# Reviewing a minibinder for the Pseudomonas copper chaperone PCu(A)C

Target sequence: MHLTWRLMTRLTCLALLFTCALASAKDYPVGDITVQSPWSQALPPSAPTVAAYFVISNHGTFPDRLVSVDTPIAGSAQLHQHLHQDGMMKMQQLDSLQINPEEDAVFAPMSYHVMLLDLRDDAPRAEGEHFPLTLHFEKAGDVTVDVPISRAAP

Starting binder, 66 residues: EEEEEEEEEEEEEEEEEALEVMNQIMQLLYLRKGGRDFEIPLHELRAMAEAELEARAARRAAAAAQ

Structure prediction before any mutation:
């Protein structure tokens, strides 16, 4: 009785851990920075641009800076932000983005985002596909993340 | 019992689609303006998004009828 019960409990925990790992968003540590949960929105093949989203967390004691991004699927990648001020929606390109200690920078629709321009003809856009994106941090260095394409944020 | 969860999920999906449409409109406007910083009154952006959402619904209805 006790052995069978403990075996069932262990199998249930193993199955739950396996399921969580398959469903979990991926984190990418680099130095004191973690890039969390990268994703891109599924779009029709005719879309002229693709956006990439993620969260950048700084766990260090000094500021760092996202200075640029690139990907083999696009001719260029730009950092942008949306601002809502005085009844106006603004879109501004950023040369870089500073991330202070214990701060998160959230890239999400209508917020910060990476805009991919001059997409290659074979650039993936369909749900279930993915592409690499390399982030260049001033202090932490470079990290390449895998960006899955989905209909909604993970 | 399950009707409330379905209504909340539908509202979240509609809000997400609206944000996605507004985000796409902002990106397309950026390209049309030659890749320069710009601004637009929020009520105009919402109106453009509402028009696009209505057009999407019409296309979905037409596709389902075929």
């Amino acid at each position: 009785m006790h052995l069978t019960w403990r075996l069932m409990t262990r199998l249930t925990c193993l199955a739950l851990l396996f399921t969580c790992a398959l469903a979990s968003a991926k984190d990418y540590p680099v130095g004191d920075i973690t890039v969390q949960s990268p994703w891109s929105q599924a779009l029709p093949p005719s879309a002229p641009t693709v956006a990439a989203y993620f969260v950048i967390s700084n766990h260090g004691t000094f500021p760092d800076r996202l200075v640029s991004v690139d990907t083999p699927i696009a001719g260029s990648a730009q950092l942008h932000q949306h601002l809502h001020q005085d009844g106006m929606m603004k879109m501004q390109q950023l040369d870089s983005l500073q991330i202070n200690p214990e701060e998160d920078a959230v890239f999400a629709p209508m917020s910060y985002h990476v805009m991919l321009l001059d997409l290659r003809d074979d650039a993936p856009r369909a749900e279930g596909e993915h592409f690499p994106l390399t982030l260049h941090f001033e202090k932490a260095g470079d990290v390449t993340v895998d960006v899955p394409i989905s209909r909604a944020a993970p | 019992e399950e009707e409330e969860e379905e209504e909340e999920e539908e509202e979240e999906e509609e809000e997400e689609e609206a944000l996605e449409v507004m985000n796409q409109i902002m990106q397309l406007l950026y390209l049309r303006k030659g890749g320069r910083d710009f601004e637009i009154p929020l009520h105009e952006l919402r109106a453009m998004a509402e028009a696009e959402l209505e057009a999407r619904a019409a296309r979905r209805a037409a596709a389902a009828a075929q």

The site on PCu(A)C was a face built mostly of strands and rich in methionine and histidine. The binder's first helix lay across it, from target Gln41 past Tyr53 and Met110 to His80 and Met115. A short binder strand then paired with the target backbone at Met89 and Met91, and the start of the second helix met target His84 and Gly87.

All structures, and all verdicts on whether binding rose, fell or held, came from computation rather than experiment. Each step was compared with the reference, meaning the best design up to that point.

## 1. Asn23His/Gln27Met

Asn23His/Gln27Met left predicted affinity about level, and the starting design remained the reference. Binder Asn23 had hydrogen-bonded to target Tyr53 and the backbone of Met110. Histidine kept the Tyr53 bond, gave up the backbone bond and gained one to target His113. Binder Met27 extended the glutamine's contact with target Met115 to Thr49 and Ala51. Gains and losses may have cancelled.

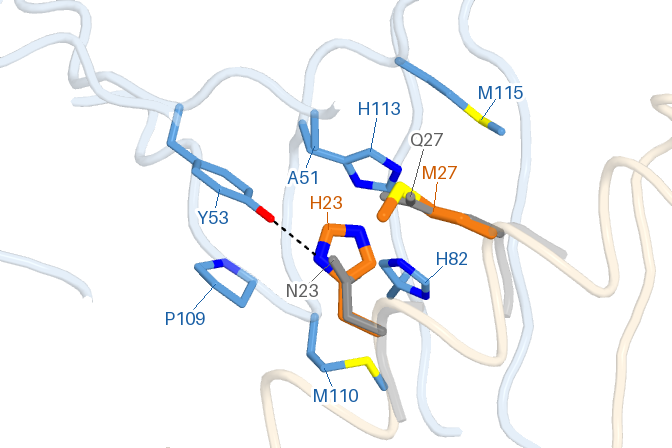
Asn23His/Gln27Met near target Tyr53, Met110, His113 and Met115, with old side chains in gray, new ones in orange and target residues in blue. Each close-up shows one of several predicted models, with close polar atoms joined by dashes; a bond that most other predictions lack is treated as absent in the text.

## 2. Glu39Asn/Leu42Tyr

Glu39Asn/Leu42Tyr gave a poorer predicted binder and was dropped. In the binder strand, neutral Asn39 still touched target Met88 and Lys90 but lost the glutamate's salt bridge to that lysine. Binder Tyr42 merely reproduced the leucine's contacts with target His84, Gly87 and Met89. Either the lost charge pair or the extra bulk could have been responsible.

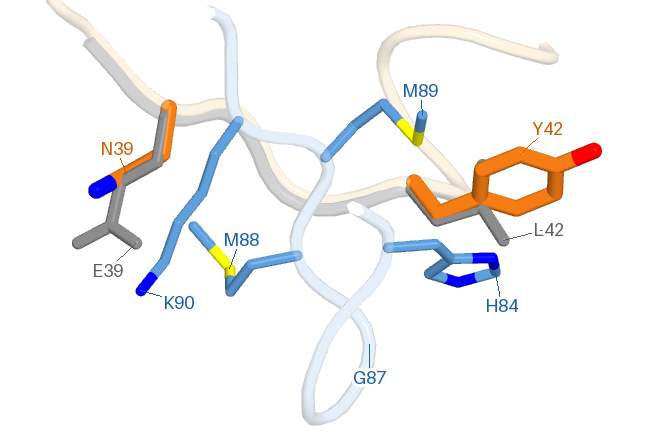
Glu39Asn/Leu42Tyr beside target His84, Gly87, Met88, Met89 and Lys90.

## 3. Phe38Val

Phe38Val made little difference to the prediction and was not kept. Valine, which suits strands, preserved the binder's backbone hydrogen bond with target Met91 while losing the ring's contact with that residue. This suggested that the ring contributed little.

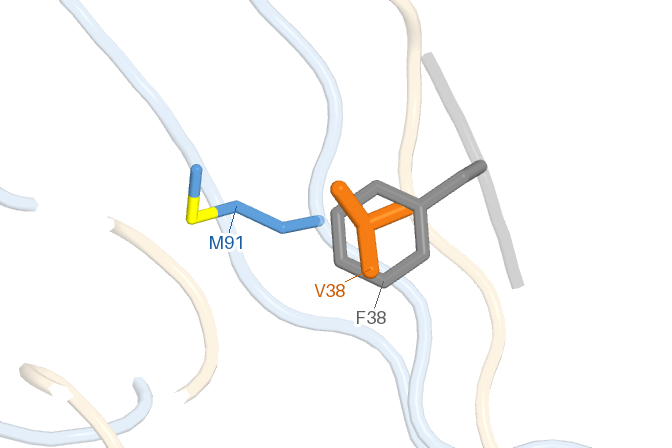
Phe38Val next to target Met91.

## 4. Leu28Tyr/Tyr30Leu

With Leu28Tyr/Tyr30Leu, predicted affinity held roughly steady, so the reference stood. Binder Tyr28 lost the leucine's contact with target Pro48. Binder Leu30 could not make the tyrosine's hydrogen bonds to target Gln78, His80 and Gln93, but still lay against His80, Met91 and Met115. Filling that space appeared to matter more than the hydroxyl.

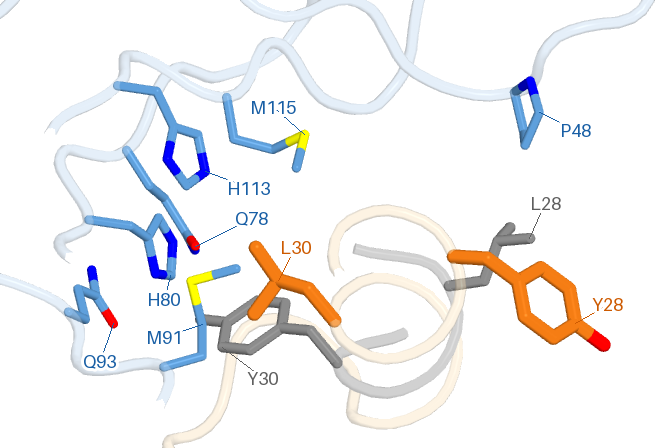
Leu28Tyr/Tyr30Leu with target Pro48, Gln78, His80, Met91, Gln93 and Met115.

## 5. Glu20Ile/Pro41Lys

Glu20Ile/Pro41Lys came out behind in the prediction and was discarded. Isoleucine at binder position 20 stayed beside target Gln41, losing the glutamate's hydrogen bond and finding no new partner. Binder Lys41 touched target Met88 as proline had, but may have loosened the end of the strand. The two effects could not be separated.

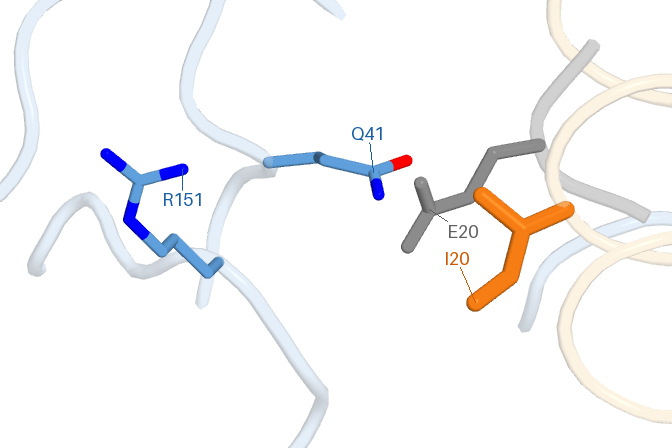
Glu20Ile near target Gln41 and Arg151.

## 6. Tyr30Val

Tyr30Val decreased predicted affinity and was not retained. The binder lost the tyrosine's hydrogen bonds, as in step 4, but the shorter valine also fell out of reach of target His80 and Met115, leaving only Met91. The contrast with leucine pointed to a need for length, although valine's low helix propensity may have added to the cost.

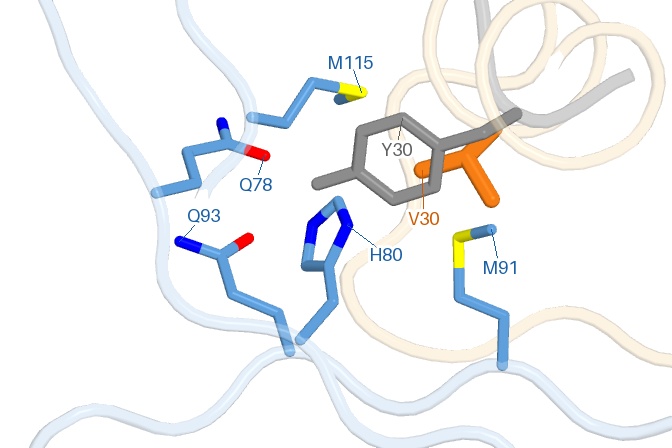
Tyr30Val facing target Gln78, His80, Met91, Gln93 and Met115.

## 7. Asn23Asp/Gln27Met

Asn23Asp/Gln27Met increased predicted affinity and became the reference. Binder Asp23 kept the asparagine's hydrogen bonds to target Tyr53 and the Met110 backbone, and added bonds to His82 and His113. Binder Met27 spread from target Met115 onto Thr49, Ala51 and His113.

Step 1 had carried the same methionine, so the advantage over that variant belonged to aspartate. A compact carboxylate plausibly suited this cluster of hydrogen-bond donors better than a histidine ring did. The methionine's own contribution remained unknown.

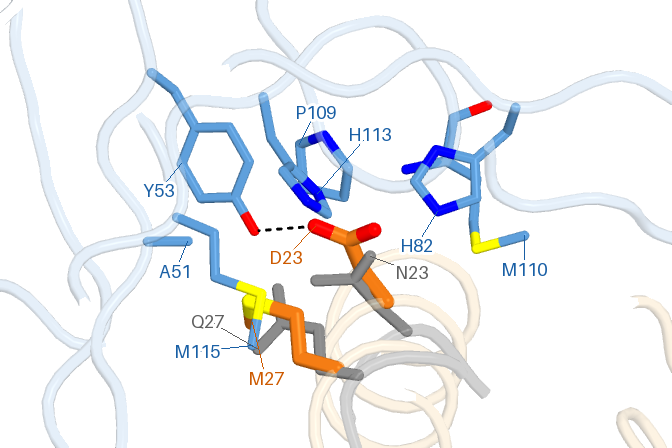
Asn23Asp/Gln27Met among target Ala51, Tyr53, His82, Met110, His113 and Met115.

## 8. Glu20Met

Glu20Met produced a better predicted binder and was carried forward as the reference. In the preceding design, binder Glu20 had rested against target Trp39, Gln41 and Pro109 without a hydrogen bond. Methionine kept those neighbours, reached target Arg151 and Ala152, and bonded to Gln41 through its backbone. Nearby, binder Gln24 gained a hydrogen bond to the backbone of target Thr49.

A long, flexible, nonpolar side chain probably fitted the tryptophan and proline surface better than a charged one. The isoleucine of step 5 had been nonpolar too, but had not reached these residues.

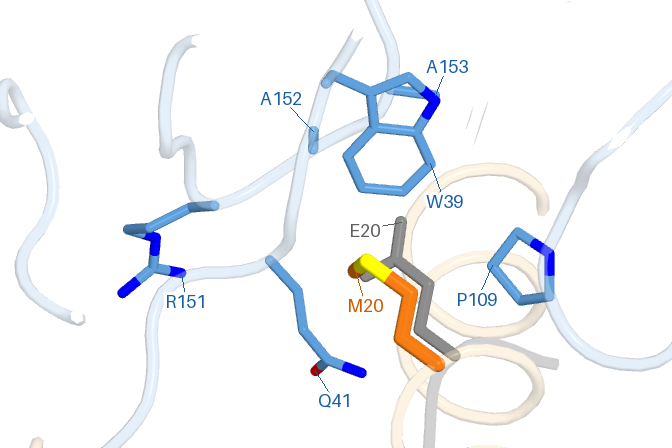
Glu20Met with target Trp39, Gln41, Pro109, Arg151 and Ala152.

## 9. Glu14Arg/Asp37Thr

Glu14Arg/Asp37Thr came out ahead in the prediction and took over as the reference. Binder position 14 made no lasting target contact with either residue. In the strand, Thr37 gave up the aspartate's hydrogen bond to the backbone of target Gln93, kept contact with Gln92 and added Lys90. The adjacent binder Arg36 now bonded to target Gln93, including backbone to backbone.

Threonine favors strands and may have helped extend the pairing. Arg14 might instead have stabilized the glutamate-rich helix, so neither replacement could take sole credit.

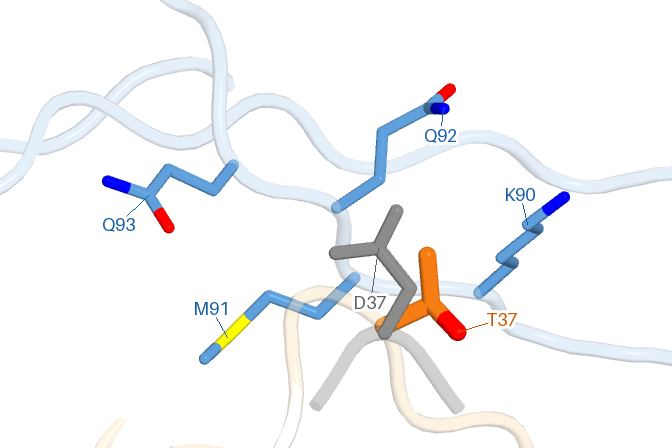
Asp37Thr alongside target Lys90, Met91, Gln92 and Gln93.

## 10. Met20Ala/Glu39Pro

Predicted affinity fell with Met20Ala/Glu39Pro, and the reference was unchanged. Binder Ala20 retained the backbone bond to target Gln41 but was too short for Trp39 and Ala152. Binder Pro39 lost contact with target Lys90, and binder Arg36 came away from target Gln93. Both a less filled patch and a proline-distorted strand were plausible causes.

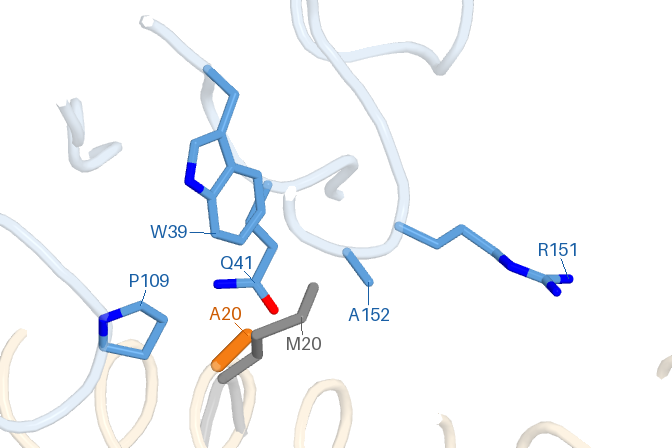
Met20Ala near target Trp39, Gln41, Pro109 and Ala152.

## 11. Leu19Ser/Met27Phe

Leu19Ser/Met27Phe was expected to hurt binding and was set aside. Binder Leu19 had leaned on target Met110, which serine only grazed. Binder Phe27 kept most of the methionine's partners, exchanging target Val50 for Thr49. However, hydrogen bonds disappeared from binder Met20 to target Gln41, from binder Asp23 to target His113, and from binder Gln24 to target Thr49. The rigid ring may have shifted the helix, though the serine could also have been at fault.

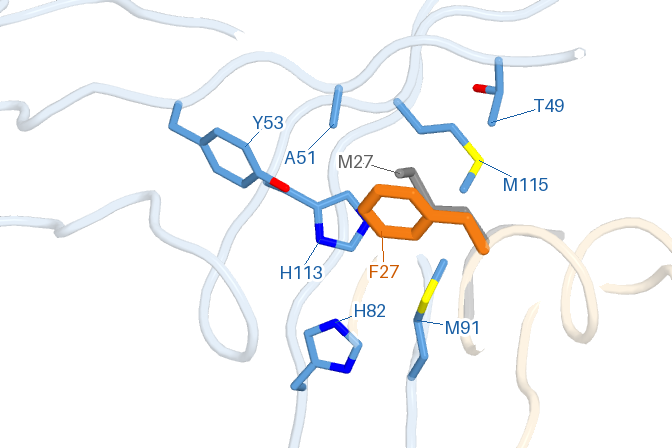
Met27Phe among target Thr49, Ala51, Met91, His113 and Met115.

## 12. Gln24Tyr/Phe38Val

The prediction for Gln24Tyr/Phe38Val was about even with the reference, which stayed in place. Binder Tyr24 kept contact with target Leu43 and traded the bond to the Thr49 backbone for contact with Ala47, apparently a fair exchange. Binder Val38 again preserved the backbone pairing with target Met91.

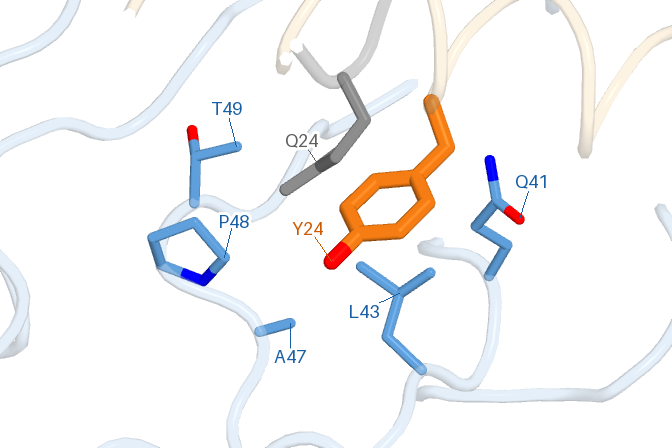
Gln24Tyr beside target Leu43, Ala47 and Thr49.

## 13. Gly35Pro/Arg59Glu

Gly35Pro/Arg59Glu had no clear effect on predicted affinity and was not adopted. Neither binder position, one in the loop and one in the second helix, engaged the target before or after. Binder Thr37 swapped its contact with target Lys90 for a hydrogen bond to the Met91 backbone, with no evident benefit.

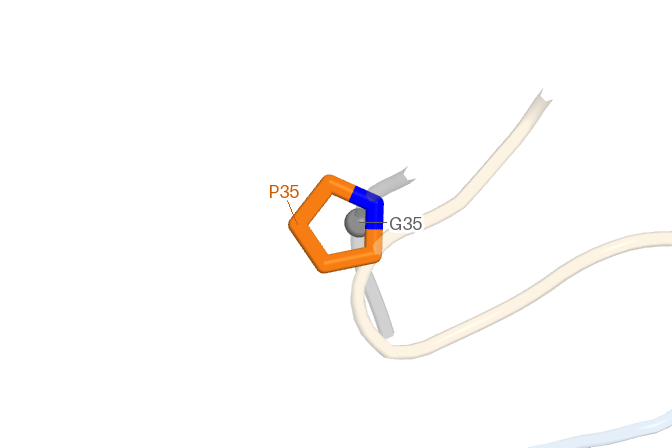
Gly35Pro, with no target residue close enough to be drawn.

## 14. Leu19Val/Pro41Met

Leu19Val/Pro41Met was a poorer predicted binder than the reference and went no further. Both replacements added neighbours: binder Val19 touched target Pro109 as well as Met110, and binder Met41 touched target Gly87 as well as Met88. Yet binder Met20 and Gln24 lost their bonds to target Gln41 and Thr49, and binder Met27 left target Val50. The new contacts may have been outweighed by a less well seated helix.

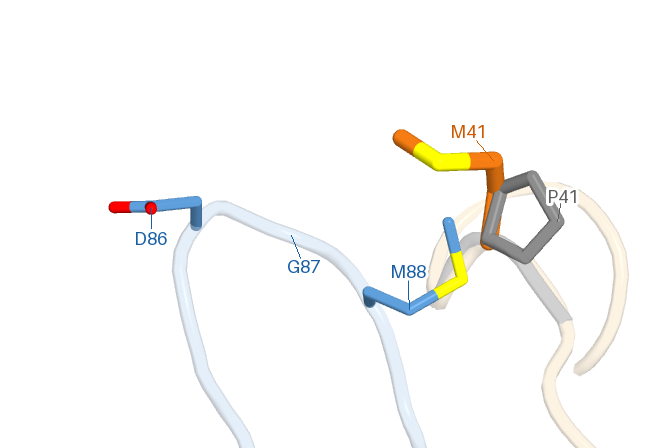
Pro41Met near target Asp86, Gly87 and Met88.

## 15. Leu28Pro/Leu45Arg

Predicted affinity decreased sharply with Leu28Pro/Leu45Arg, and the pair was rejected. Binder Pro28 lost contact with target Pro48, but that loss had been tolerated in step 4. A likelier cause was proline interrupting the helix's backbone hydrogen bonding, and binder Met20 and Gln24 again lost their bonds to target Gln41 and Thr49. Binder Arg45 still touched target Met89, but placed a charge where leucine had offered a nonpolar surface, which may also have hurt.

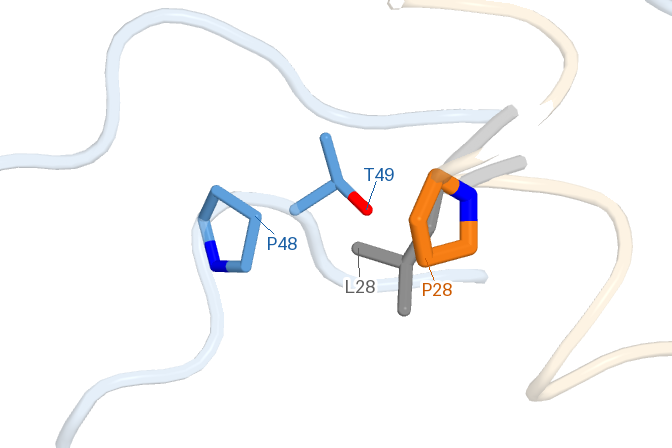
Leu28Pro next to target Pro48 and Thr49.

## 16. Met22Glu/Thr37Ile

Met22Glu/Thr37Ile left predicted binding essentially unchanged and did not displace the reference. Binder Glu22 still met target Met110, and binder Ile37 still met target Lys90 and Gln92. Isoleucine shares threonine's branched, strand-favoring shape, which suggested that the hydroxyl at position 37 was dispensable.

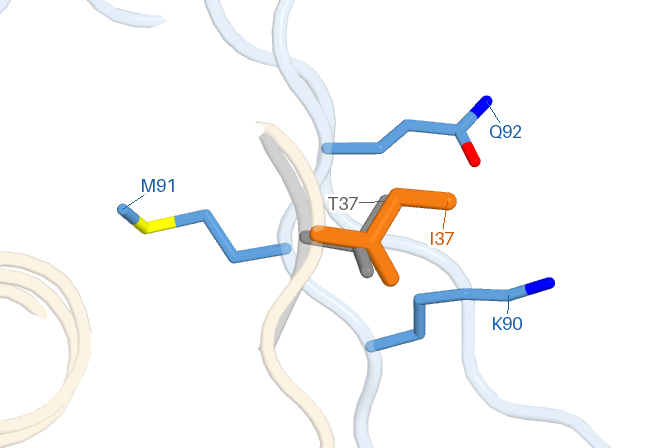
Thr37Ile alongside target Lys90, Met91 and Gln92.

## 17. Tyr30Gln/Arg36Leu

Tyr30Gln/Arg36Leu fell behind in the prediction and was left out. Binder Gln30 lost the bonds to target Gln78 and His80 and, like the earlier valine, touched only Met91. Length without nonpolar bulk seemed insufficient. Binder Leu36 kept the backbone pairing with target Gln93 but lost the arginine's other hydrogen bond to it and the salt bridge to target Asp95. Either replacement could explain the decline.

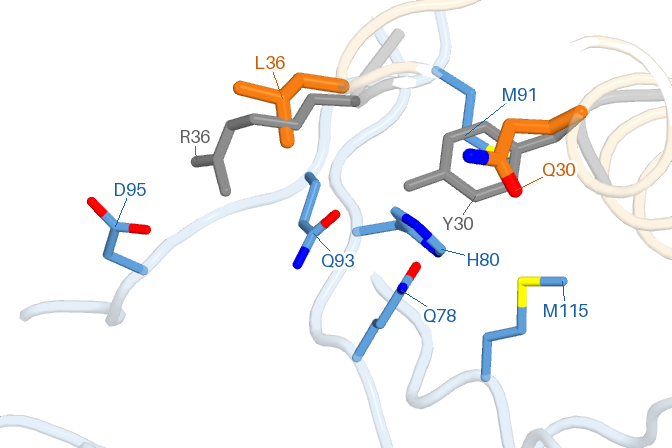
Tyr30Gln/Arg36Leu with target Gln78, His80, Met91, Gln93, Asp95 and Met115.

## 18. Met27Tyr/Leu42His

Met27Tyr/Leu42His gave a much poorer predicted binder and was not kept. Binder Tyr27 lost target Val50, and the same hydrogen bonds from binder Met20, Asp23 and Gln24 vanished as with phenylalanine in step 11. This strengthened the inference that a ring at position 27 unseated the helix. Binder His42 kept the leucine's contacts and added target Met89, though a ring here had also accompanied a decline in step 2.

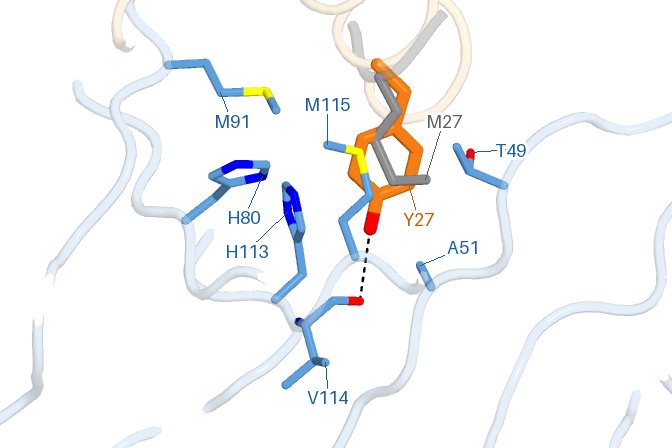
Met27Tyr among target Thr49, Ala51, Met91, His113 and Met115.

## The final design

The best design overall was the one from step 9, carrying Glu14Arg/Glu20Met/Asn23Asp/Gln27Met/Asp37Thr. It was a far better predicted binder than the start, and its interface was modelled with confidence.

Final sequence: EEEEEEEEEEEEEREEEALMVMDQIMMLLYLRKGGRTFEIPLHELRAMAEAELEARAARRAAAAAQ

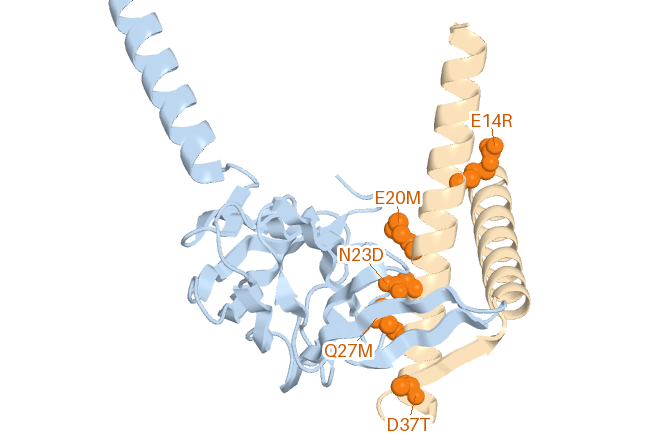
The whole final complex, with the target in pale blue, the binder in pale orange and the side chains that differ from the start as orange spheres.

## What the target wants from a binder

The predictions favored a first helix anchored at binder positions 20, 23, 27 and 30. Position 20 did best with a long, flexible, nonpolar residue reaching target Trp39, Pro109 and Ala152. Position 23 favored aspartate, bonded to target Tyr53, His82 and His113. Methionine at 27 fitted between target Ala51 and Met115, although it was never tested alone. Position 30 called for enough nonpolar bulk to cover target His80 and Met115, which tyrosine or leucine supplied.

The binder strand appeared to rely largely on backbone pairing with the target stretch from Gly87 to Gln93. The best design also had Arg36 paired with target Asp95 and a branched residue at 37. Binder positions 22, 24, 35, 38 and 59 tolerated the replacements tried.

The predictions argued against valine at binder position 30 and, less directly because these replacements came in pairs, against glutamine at 30, rings at 27 or 42, shorter side chains at 19 or 20, and a charge at 45. They also disfavored designs that put proline within the first helix or mid-strand, or removed Pro41. Extra contacts did not by themselves improve the prediction, particularly when the helix lost its hydrogen bonds to the target.